Side-chain changes in a minibinder against a Prevotellaceae hydroxymethylglutaryl-CoA reductase

A phenylalanine on one of the target's strands marked the site, its ring nestled against a helix of the binder. The target was hydroxymethylglutaryl-CoA reductase from Prevotellaceae, possibly just one domain of it, and the binder was a 78-residue miniprotein with a strand and two helices. Every verdict on binding was a prediction drawn from a computed structure, and nothing was measured.

Target sequence: MKVEILTLCDFAQTYRDRLTIVGAFSSINAQKFPLDMTDVSFVAKIAMENPGNRKHDVEITIKKDGEAEPVFGPVSAPLDLSDNKEDFLEANLIIKIGHLTIPSQGQYHLVFSFDGNETTTPLSVAEQK

Starting binder: GIEVFINVALPKYAGKKKTKAEKIKRLEKLVKNIRESFLRKYEIYKGELPDPEKVKKEFFEMLKIFKEIQLADILASN

Modelled complex:
């Protein structure tokens, strides 16, 4: 399994077997904390070699580096491939987060888990006066 | 709220071939959803923008061009 896209964005939707992403970002600048964000999307596009014909466990989390408790999630979703006959598949996962609270400045990571195998990407949050 | 969407990109699960009319309807819905998402965030953040009316105008011009290109592609398809 390879993660081809892992990002936050303002909006995402699939259309004609394509993933539309509007306003992808990997940094946040805010004047005050906690920061309340509305309608943020967490997006993953994955490529799977030999996924078999079974259910796979997908989980997403947003964590601040050095802290045990996530700021978002975990959110679990089963990827049900029980009827699959293909040796190669792609999947688009979109999690629309109605309300996301970022408690403080610092380094965060988006965490994507597929059957316990984690992929991460950084999210930098800075206070801007 | 949290909403979860998963799309598996398999040609055989595309199901029945969609008509051009159905593709156009889905395009209109996509464009509507993008516009609505932008406006909600614009109303929240416009006071922090140096020229909010310019930002709004440029976004809608881009969205119009995106729709026109997608529509032309749909009409040219078999």
């Amino acid at each position: 399994m390879k993660v081809e896209i892992l990002t936050l964005c303002d909006f995402a939707q699939t259309y004609r077997d394509r993933l539309t992403i509007v306003g992808a970002f990997s940094s946040i600048n805010a004047q005050k904390f906690p920061l309340d964000m509305t309608d943020v999307s967490f997006v993953a596009k994955i490529a799977m070699e030999n996924p078999g014909n079974r259910k796979h466990d997908v989980e997403i989390t947003i964590k601040k580096d050095g802290e045990a408790e996530p700021v978002f999630g975990p959110v679990s979703a089963p990827l049900d491939l029980s009827d699959n006959k293909e040796d190669f598949l792609e999947a688009n996962l979109i999690i629309k987060i109605g309300h996301l609270t970022i408690p403080s400045q610092g380094q965060y990571h988006l965490v994507f888990s597929f059957d316990g195998n984690e992929t991460t990407t950084p999210l930098s949050v800075a206070e801007q006066k | 709220g949290i909403e979860v969407f998963i799309n598996v990109a398999l040609p055989k699960y595309a199901g029945k071939k969609k008509t051009k009319a159905e593709k156009i309807k889905r395009l209109e819905k996509l464009v509507k959803n993008i516009r609505e998402s932008f406006l909600r965030k614009y109303e929240i953040y416009k006071g922090e923008l140096p020229d909010p009316e310019k930002v709004k105008k440029e976004f809608f011009e881009m969205l119009k061009i995106f729709k026109e290109i997608q529509l032309a592609d749909i009409l040219a398809s078999n």

That phenylalanine was target F11, and binder L30, N33, I34 and S37 gathered around it from the first helix. The binder's strand paired with the target backbone from E90 to K96, while its second helix reached target V22 and R16. Each mutant was made from the best design so far, called the incumbent, and compared with it. Mutations were carried forward only when the mutant ranked higher.

D73T, in the binder's second helix, ranked about level with the starting design. The aspartate had formed a salt bridge with target R16, whereas the neutral threonine only grazed that arginine. The bridge seemed to be worth little here, as is common for charge pairs that compete with water, although new contacts from binder N7 and A9 to target D17 may have offset its loss.

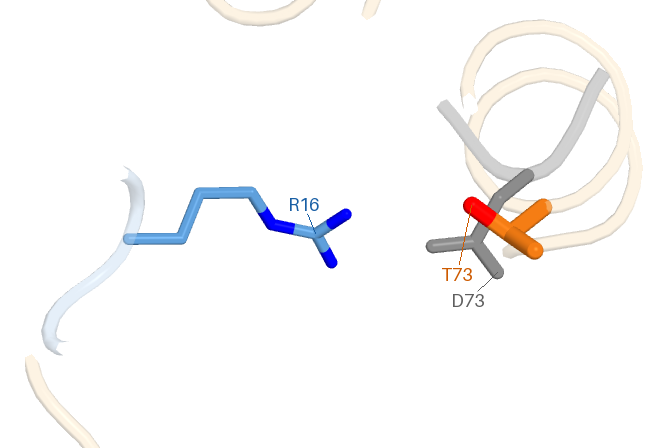
D73T beside target R16, with the old side chain in gray, the new one in orange and the target in blue. Each close-up shows one of several predicted models, with close polar atoms joined by dashes; only those that persist from model to model count as bonds in the text.

R26A, in the first helix, gave a better predicted binder and became the incumbent. The long arginine had hardly met target Y15, but alanine rested against it. A compact, helix-favoring residue probably let the helix settle beside the ring. Binder N7 and A9 again picked up target D17, but those contacts had also appeared with D73T and were not a sufficient explanation.

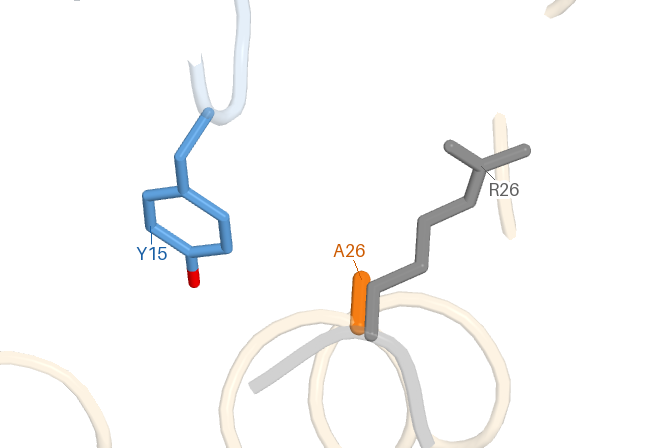
R26A beside target Y15.

With L10N, in the loop after the binder's strand, the design ranked far higher, and the mutation was kept. Leucine had leaned on target E86 and L89. Asparagine gave up L89 but stayed against E86 and hydrogen-bonded to it, while neighboring binder P11 came to lie on target F88. An amide can donate a hydrogen bond to a glutamate and a hydrocarbon cannot, which likely made asparagine the better partner.

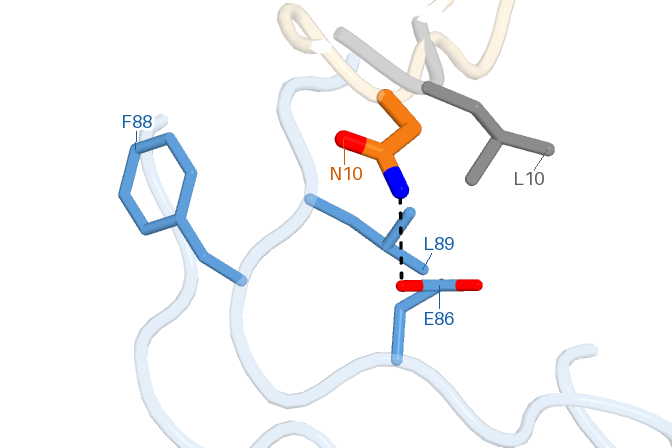
L10N with target E86, F88 and L89.

S37L, in the first helix, was a poorer predicted binder. Serine had sat against target F11, and leucine extended that contact to target D10 and D39. However, binder K41 lost its hydrogen bond to the backbone of target D10, and binder I44 left target T38. The added bulk apparently disturbed useful interactions farther along the helix.

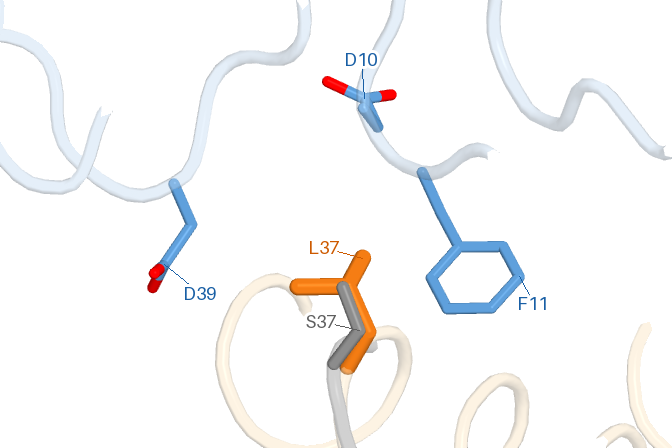
S37L among target D10, F11 and D39.

A mutant combining N7S in the strand, I34L in the first helix and D73G in the second ranked far lower. Serine kept the backbone pairing with target N92 and hydrogen-bonded to target T14, but the asparagine's side-chain bonds to target D17 and N92 disappeared. Leucine touched target F11 and V22 just as isoleucine had. Glycine, which also tends to loosen helices, gave up the salt bridges that D73 by then made with target R16 and R18. The shortened side chain at position 7 was a plausible cause, but the three effects could not be separated.

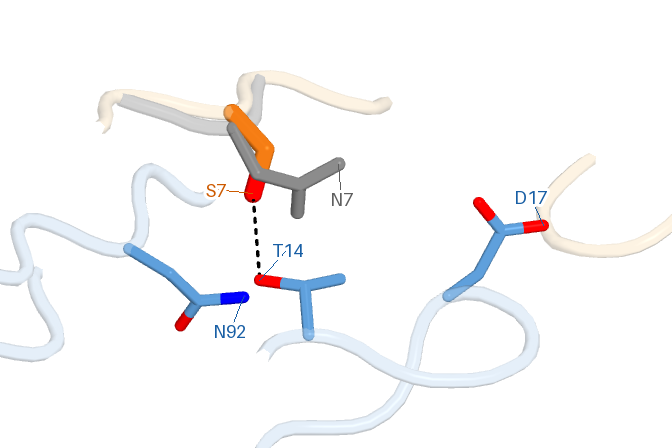
N7S with target T14, D17 and N92.

F5V, in the binder's strand, made no real difference to the ranking. Both residues paired with target I94 through backbone hydrogen bonding. Valine is well suited to strands, and this position appeared to depend more on its backbone than on an aromatic ring.

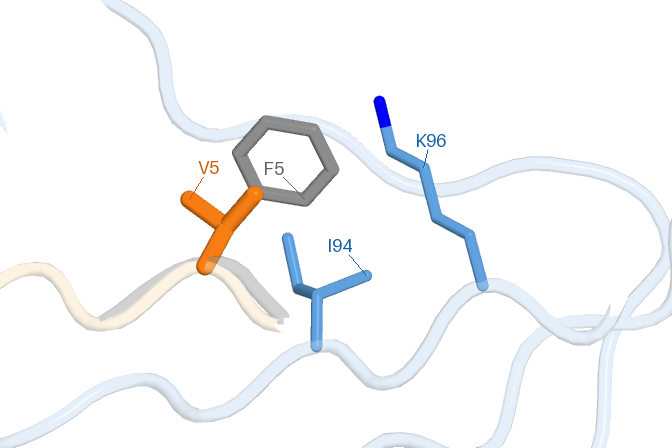
F5V alongside target I94 and K96.

The second-helix mutation I74V also left the ranking about where it was. Valine, shorter by one carbon, still lay against target R16, suggesting that either branched side chain could serve there.

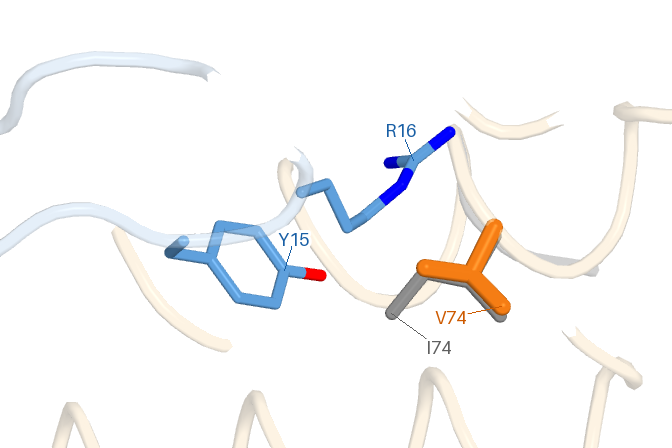
I74V near target Y15 and R16.

D73E produced a comparable predicted binder. Glutamate preserved the aspartate's salt bridges with target R16 and R18. The flexible arginines presumably accommodated the longer acid, which found no new partner with its extra reach.

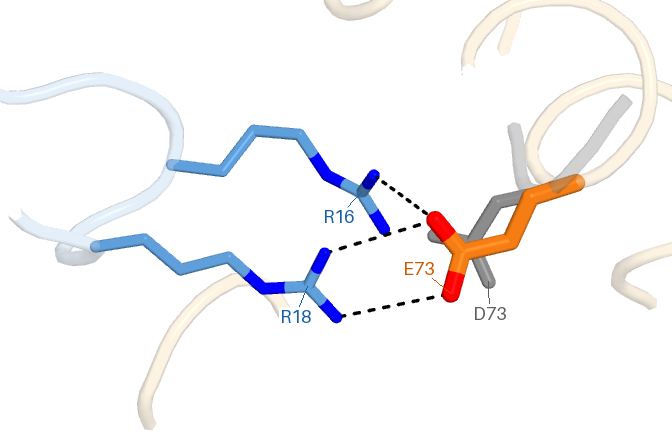
D73E with target R16 and R18.

L30Y, in the first helix, made a far poorer predicted binder. Leucine had fitted among target F11, Q13, Y15 and T20. Tyrosine reached target T14 and hydrogen-bonded to T20, but no longer met F11, and binder N33 lost its hold on both F11 and Q13. Other binder residues moved onto F11, suggesting that the rigid ring had forced a repacking whose cost outweighed the new hydrogen bond.

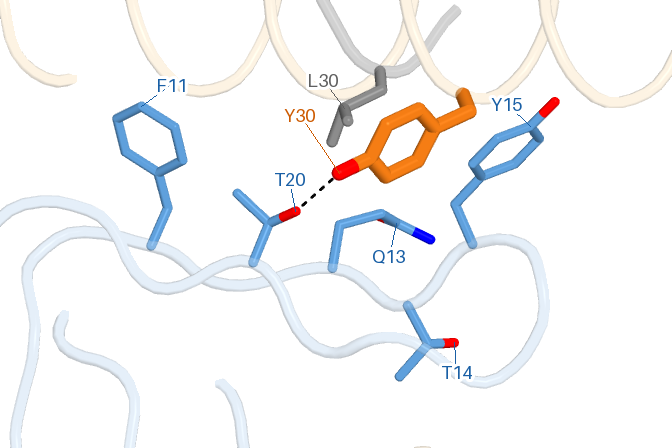
L30Y among target F11, Q13, T14, Y15 and T20.

Together, G1W at the binder's N terminus, S37F and D73W ranked far below the incumbent. W1 kept the glycine's backbone bond to target G98 and added contact with target K96, while W73 replaced the aspartate's salt bridges with no lasting interaction. F37 spread from target F11 onto D10, and binder K41 lost both its salt bridge and its backbone-directed hydrogen bond to D10. This echoed S37L and pointed to crowding at position 37, though either tryptophan could have contributed.

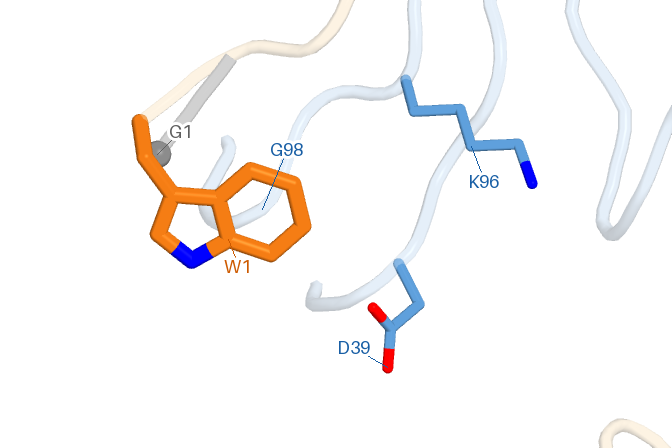
G1W, shown with target D39, K96 and G98.

On its own, I34W in the first helix ranked far lower. Isoleucine had spanned target F11 and V22, whereas tryptophan left V22 and lay along target F11, A12 and Q13. The distant binder loop changed as well, with N10 no longer nestling against target E86 and P11 leaving target F88. The indole was probably too large for the space and altered how the binder sat.

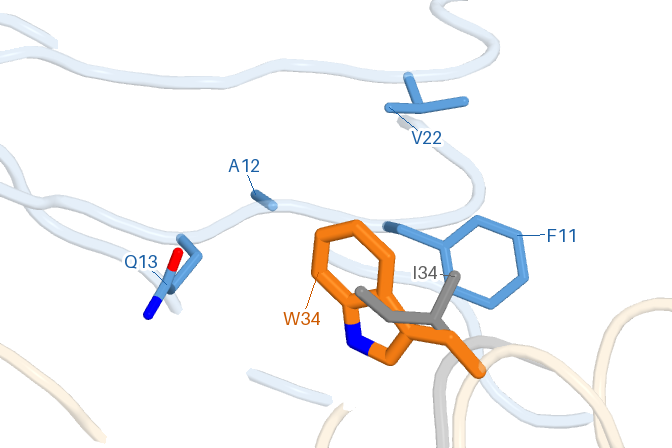
I34W with target F11, A12, Q13 and V22, the old binder superimposed on the new pose.

Combining Y13R in the loop with L30Y and I74W yielded a far poorer predicted binder. Arginine formed a salt bridge with target E86, which Y13 had only brushed, and W74 added target Y15 to the existing contact with R16. Y30 again hydrogen-bonded to target T20 while it and binder N33 lost F11. Since L30Y alone had caused a large drop, it could account for this one, leaving the value of the new salt bridge unknown.

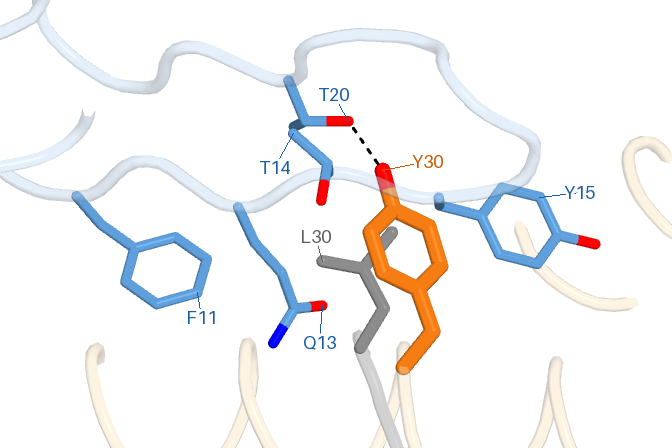
L30Y in the triple mutant, with target F11, Q13, T14, Y15 and T20.

Tested alone, I74W ranked lower than the incumbent. Tryptophan stayed against target R16, but on the other helix binder L27 came away from target Y15 and binder L30 from target F11. As valine had been tolerated, excess size at position 74 was the likely problem, perhaps because it nudged the first helix.

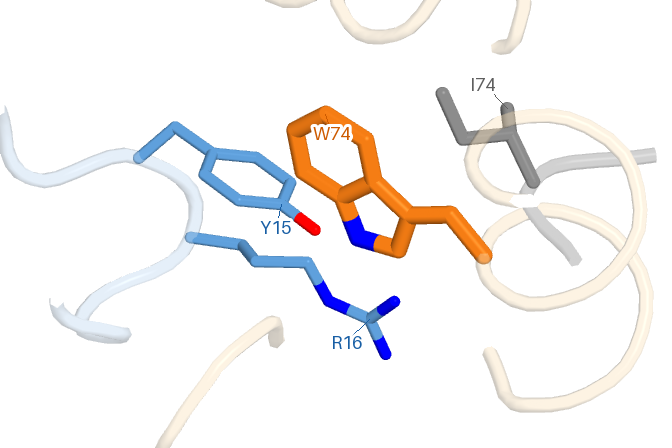
I74W near target Y15 and R16.

I44R, late in the first helix, roughly tied with the incumbent. A nonpolar contact with target T38 became a hydrogen bond, and the arginine added a salt bridge to target D39, while binder L30 slipped off target F11. The polar gains may have done no more than repay the cost of ordering a long side chain and stripping away its water.

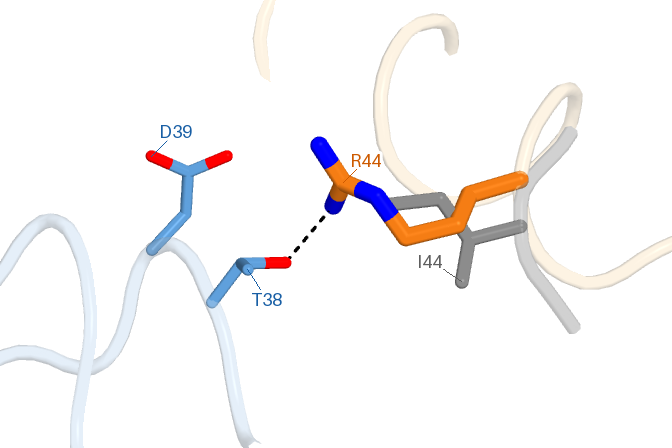
I44R beside target T38 and D39.

N33Q, in the same helix, was neither a better nor a poorer predicted binder. The longer amide remained on target F11 but lost the hydrogen bond to target Q13, and binder Q70 gained contact with target Y15. That hydrogen bond thus seemed dispensable or easily compensated.

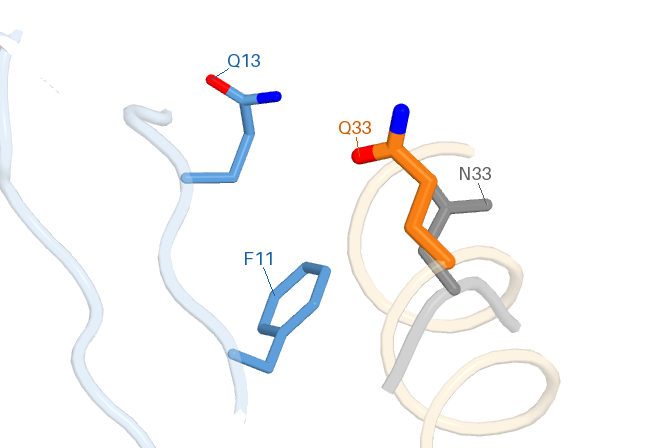
N33Q beside target F11 and Q13.

A mutant carrying E3R and V4I in the strand and K23N in the first helix ranked higher, and all three passed into the new incumbent. R3 retained the backbone bond to target K96 and also lay against that residue. I4 kept the valine's contact with target I95 and reached target A77. N23 stayed beside target R16 without the lysine's positive charge, and binder G15 gained backbone hydrogen bonds to target R16 and D17. Fuller strand packing and relief of repulsion were both reasonable explanations, but no mutant isolated either.

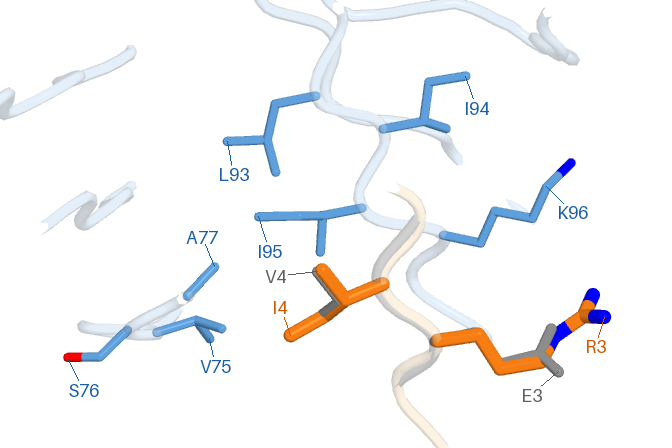
V4I and E3R with target V75, S76, A77 and L93 through K96.

V8W in the strand, P11R in the loop and R40F in the first helix together made a poorer predicted binder. Valine had rested on target L89 and A91, whereas tryptophan reached a broad group including target I46, V58, L79 and F112. The binder shifted, losing its backbone bonds to target K96 and G98. R11 scarcely reached the target where proline had lain on F88 and E90, and F40 traded the arginine's salt bridge with target D39 for contact with T38. Burying the large ring may have cost strand pairing, though the other mutations brought losses of their own.

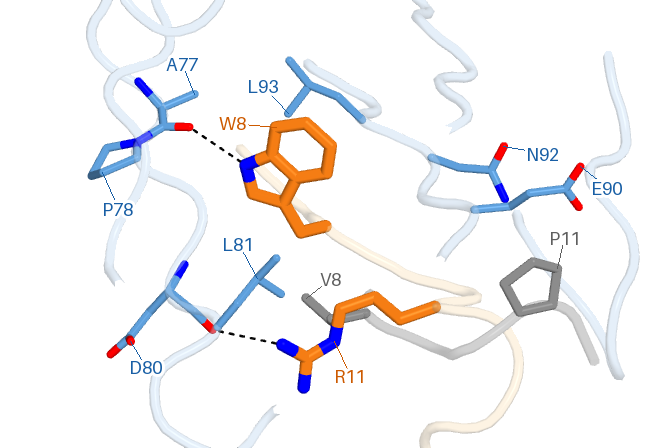
V8W and P11R with target A77, P78, D80, L81, E90, N92 and L93, the old binder superimposed on the new pose.

The loop mutation P11I ranked lower. Isoleucine only skimmed target F88 and E90, against which proline had fitted closely. Binder I4 and V8 also lost target I95 and A91, respectively. Proline restricts the backbone, so it may have held the loop in a shape that supported the adjoining strand.

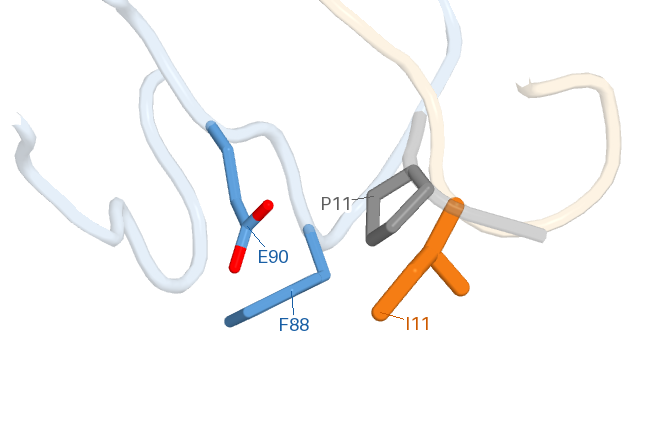
P11I beside target F88 and E90.

L27S, in the first helix, gave a poorer predicted binder. Both residues touched target Y15, so the local contacts alone did not explain the drop. A small polar serine probably covered the ring less well, and farther away binder V8 lost contact with target A91 and binder N10 sat less closely on target E86.

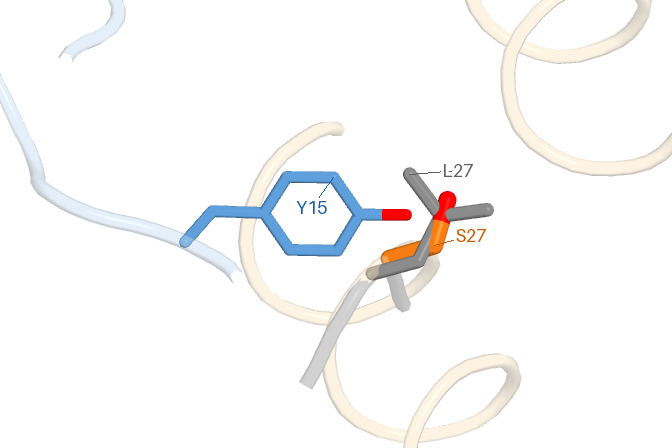
L27S beside target Y15.

The best design overall carried E3R, V4I, L10N, K23N and R26A. It ranked far higher than the starting binder, and its interface was predicted with confidence.

Final binder: GIRIFINVANPKYAGKKKTKAENIKALEKLVKNIRESFLRKYEIYKGELPDPEKVKKEFFEMLKIFKEIQLADILASN

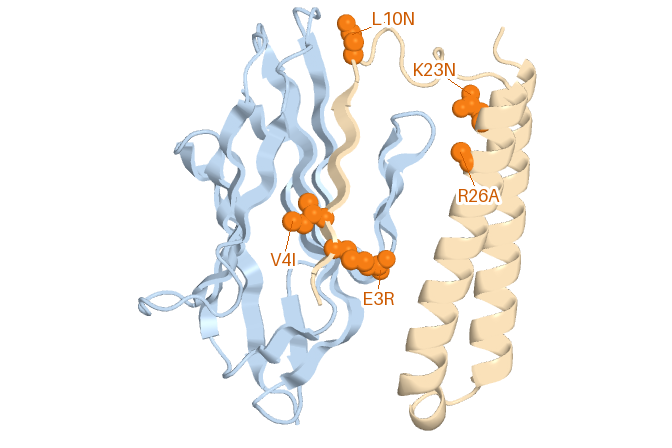
The final complex, with the target in pale blue, the binder in pale orange and the side chains that differ from the start as orange spheres.

Against this target, the predictions favored a binder strand paired with the backbone from target E90 to G98, with medium-sized hydrophobic residues at binder positions 2, 4, 6 and 8 and an asparagine at 7 reaching target D17 and N92. In the following loop they preferred a hydrogen-bonding amide at 10, facing target E86, and proline at 11, against target F88. Along the first helix they favored alanine at 26, aliphatic residues at 27, 30 and 34 over target Y15, F11 and V22, and a small residue at 37, leaving binder K41 free to engage target D10. An uncharged residue at 23, beside target R16, was favored as part of a combination.

Binder positions 5, 33, 44 and 73 each accepted substitution with little predicted effect, and an extra salt bridge was no guarantee of a higher rank. The predictions disfavored giving up binder P11 or L27 and, most consistently, adding bulk at positions 30, 34, 37 and 74, where smaller side chains already fitted the target.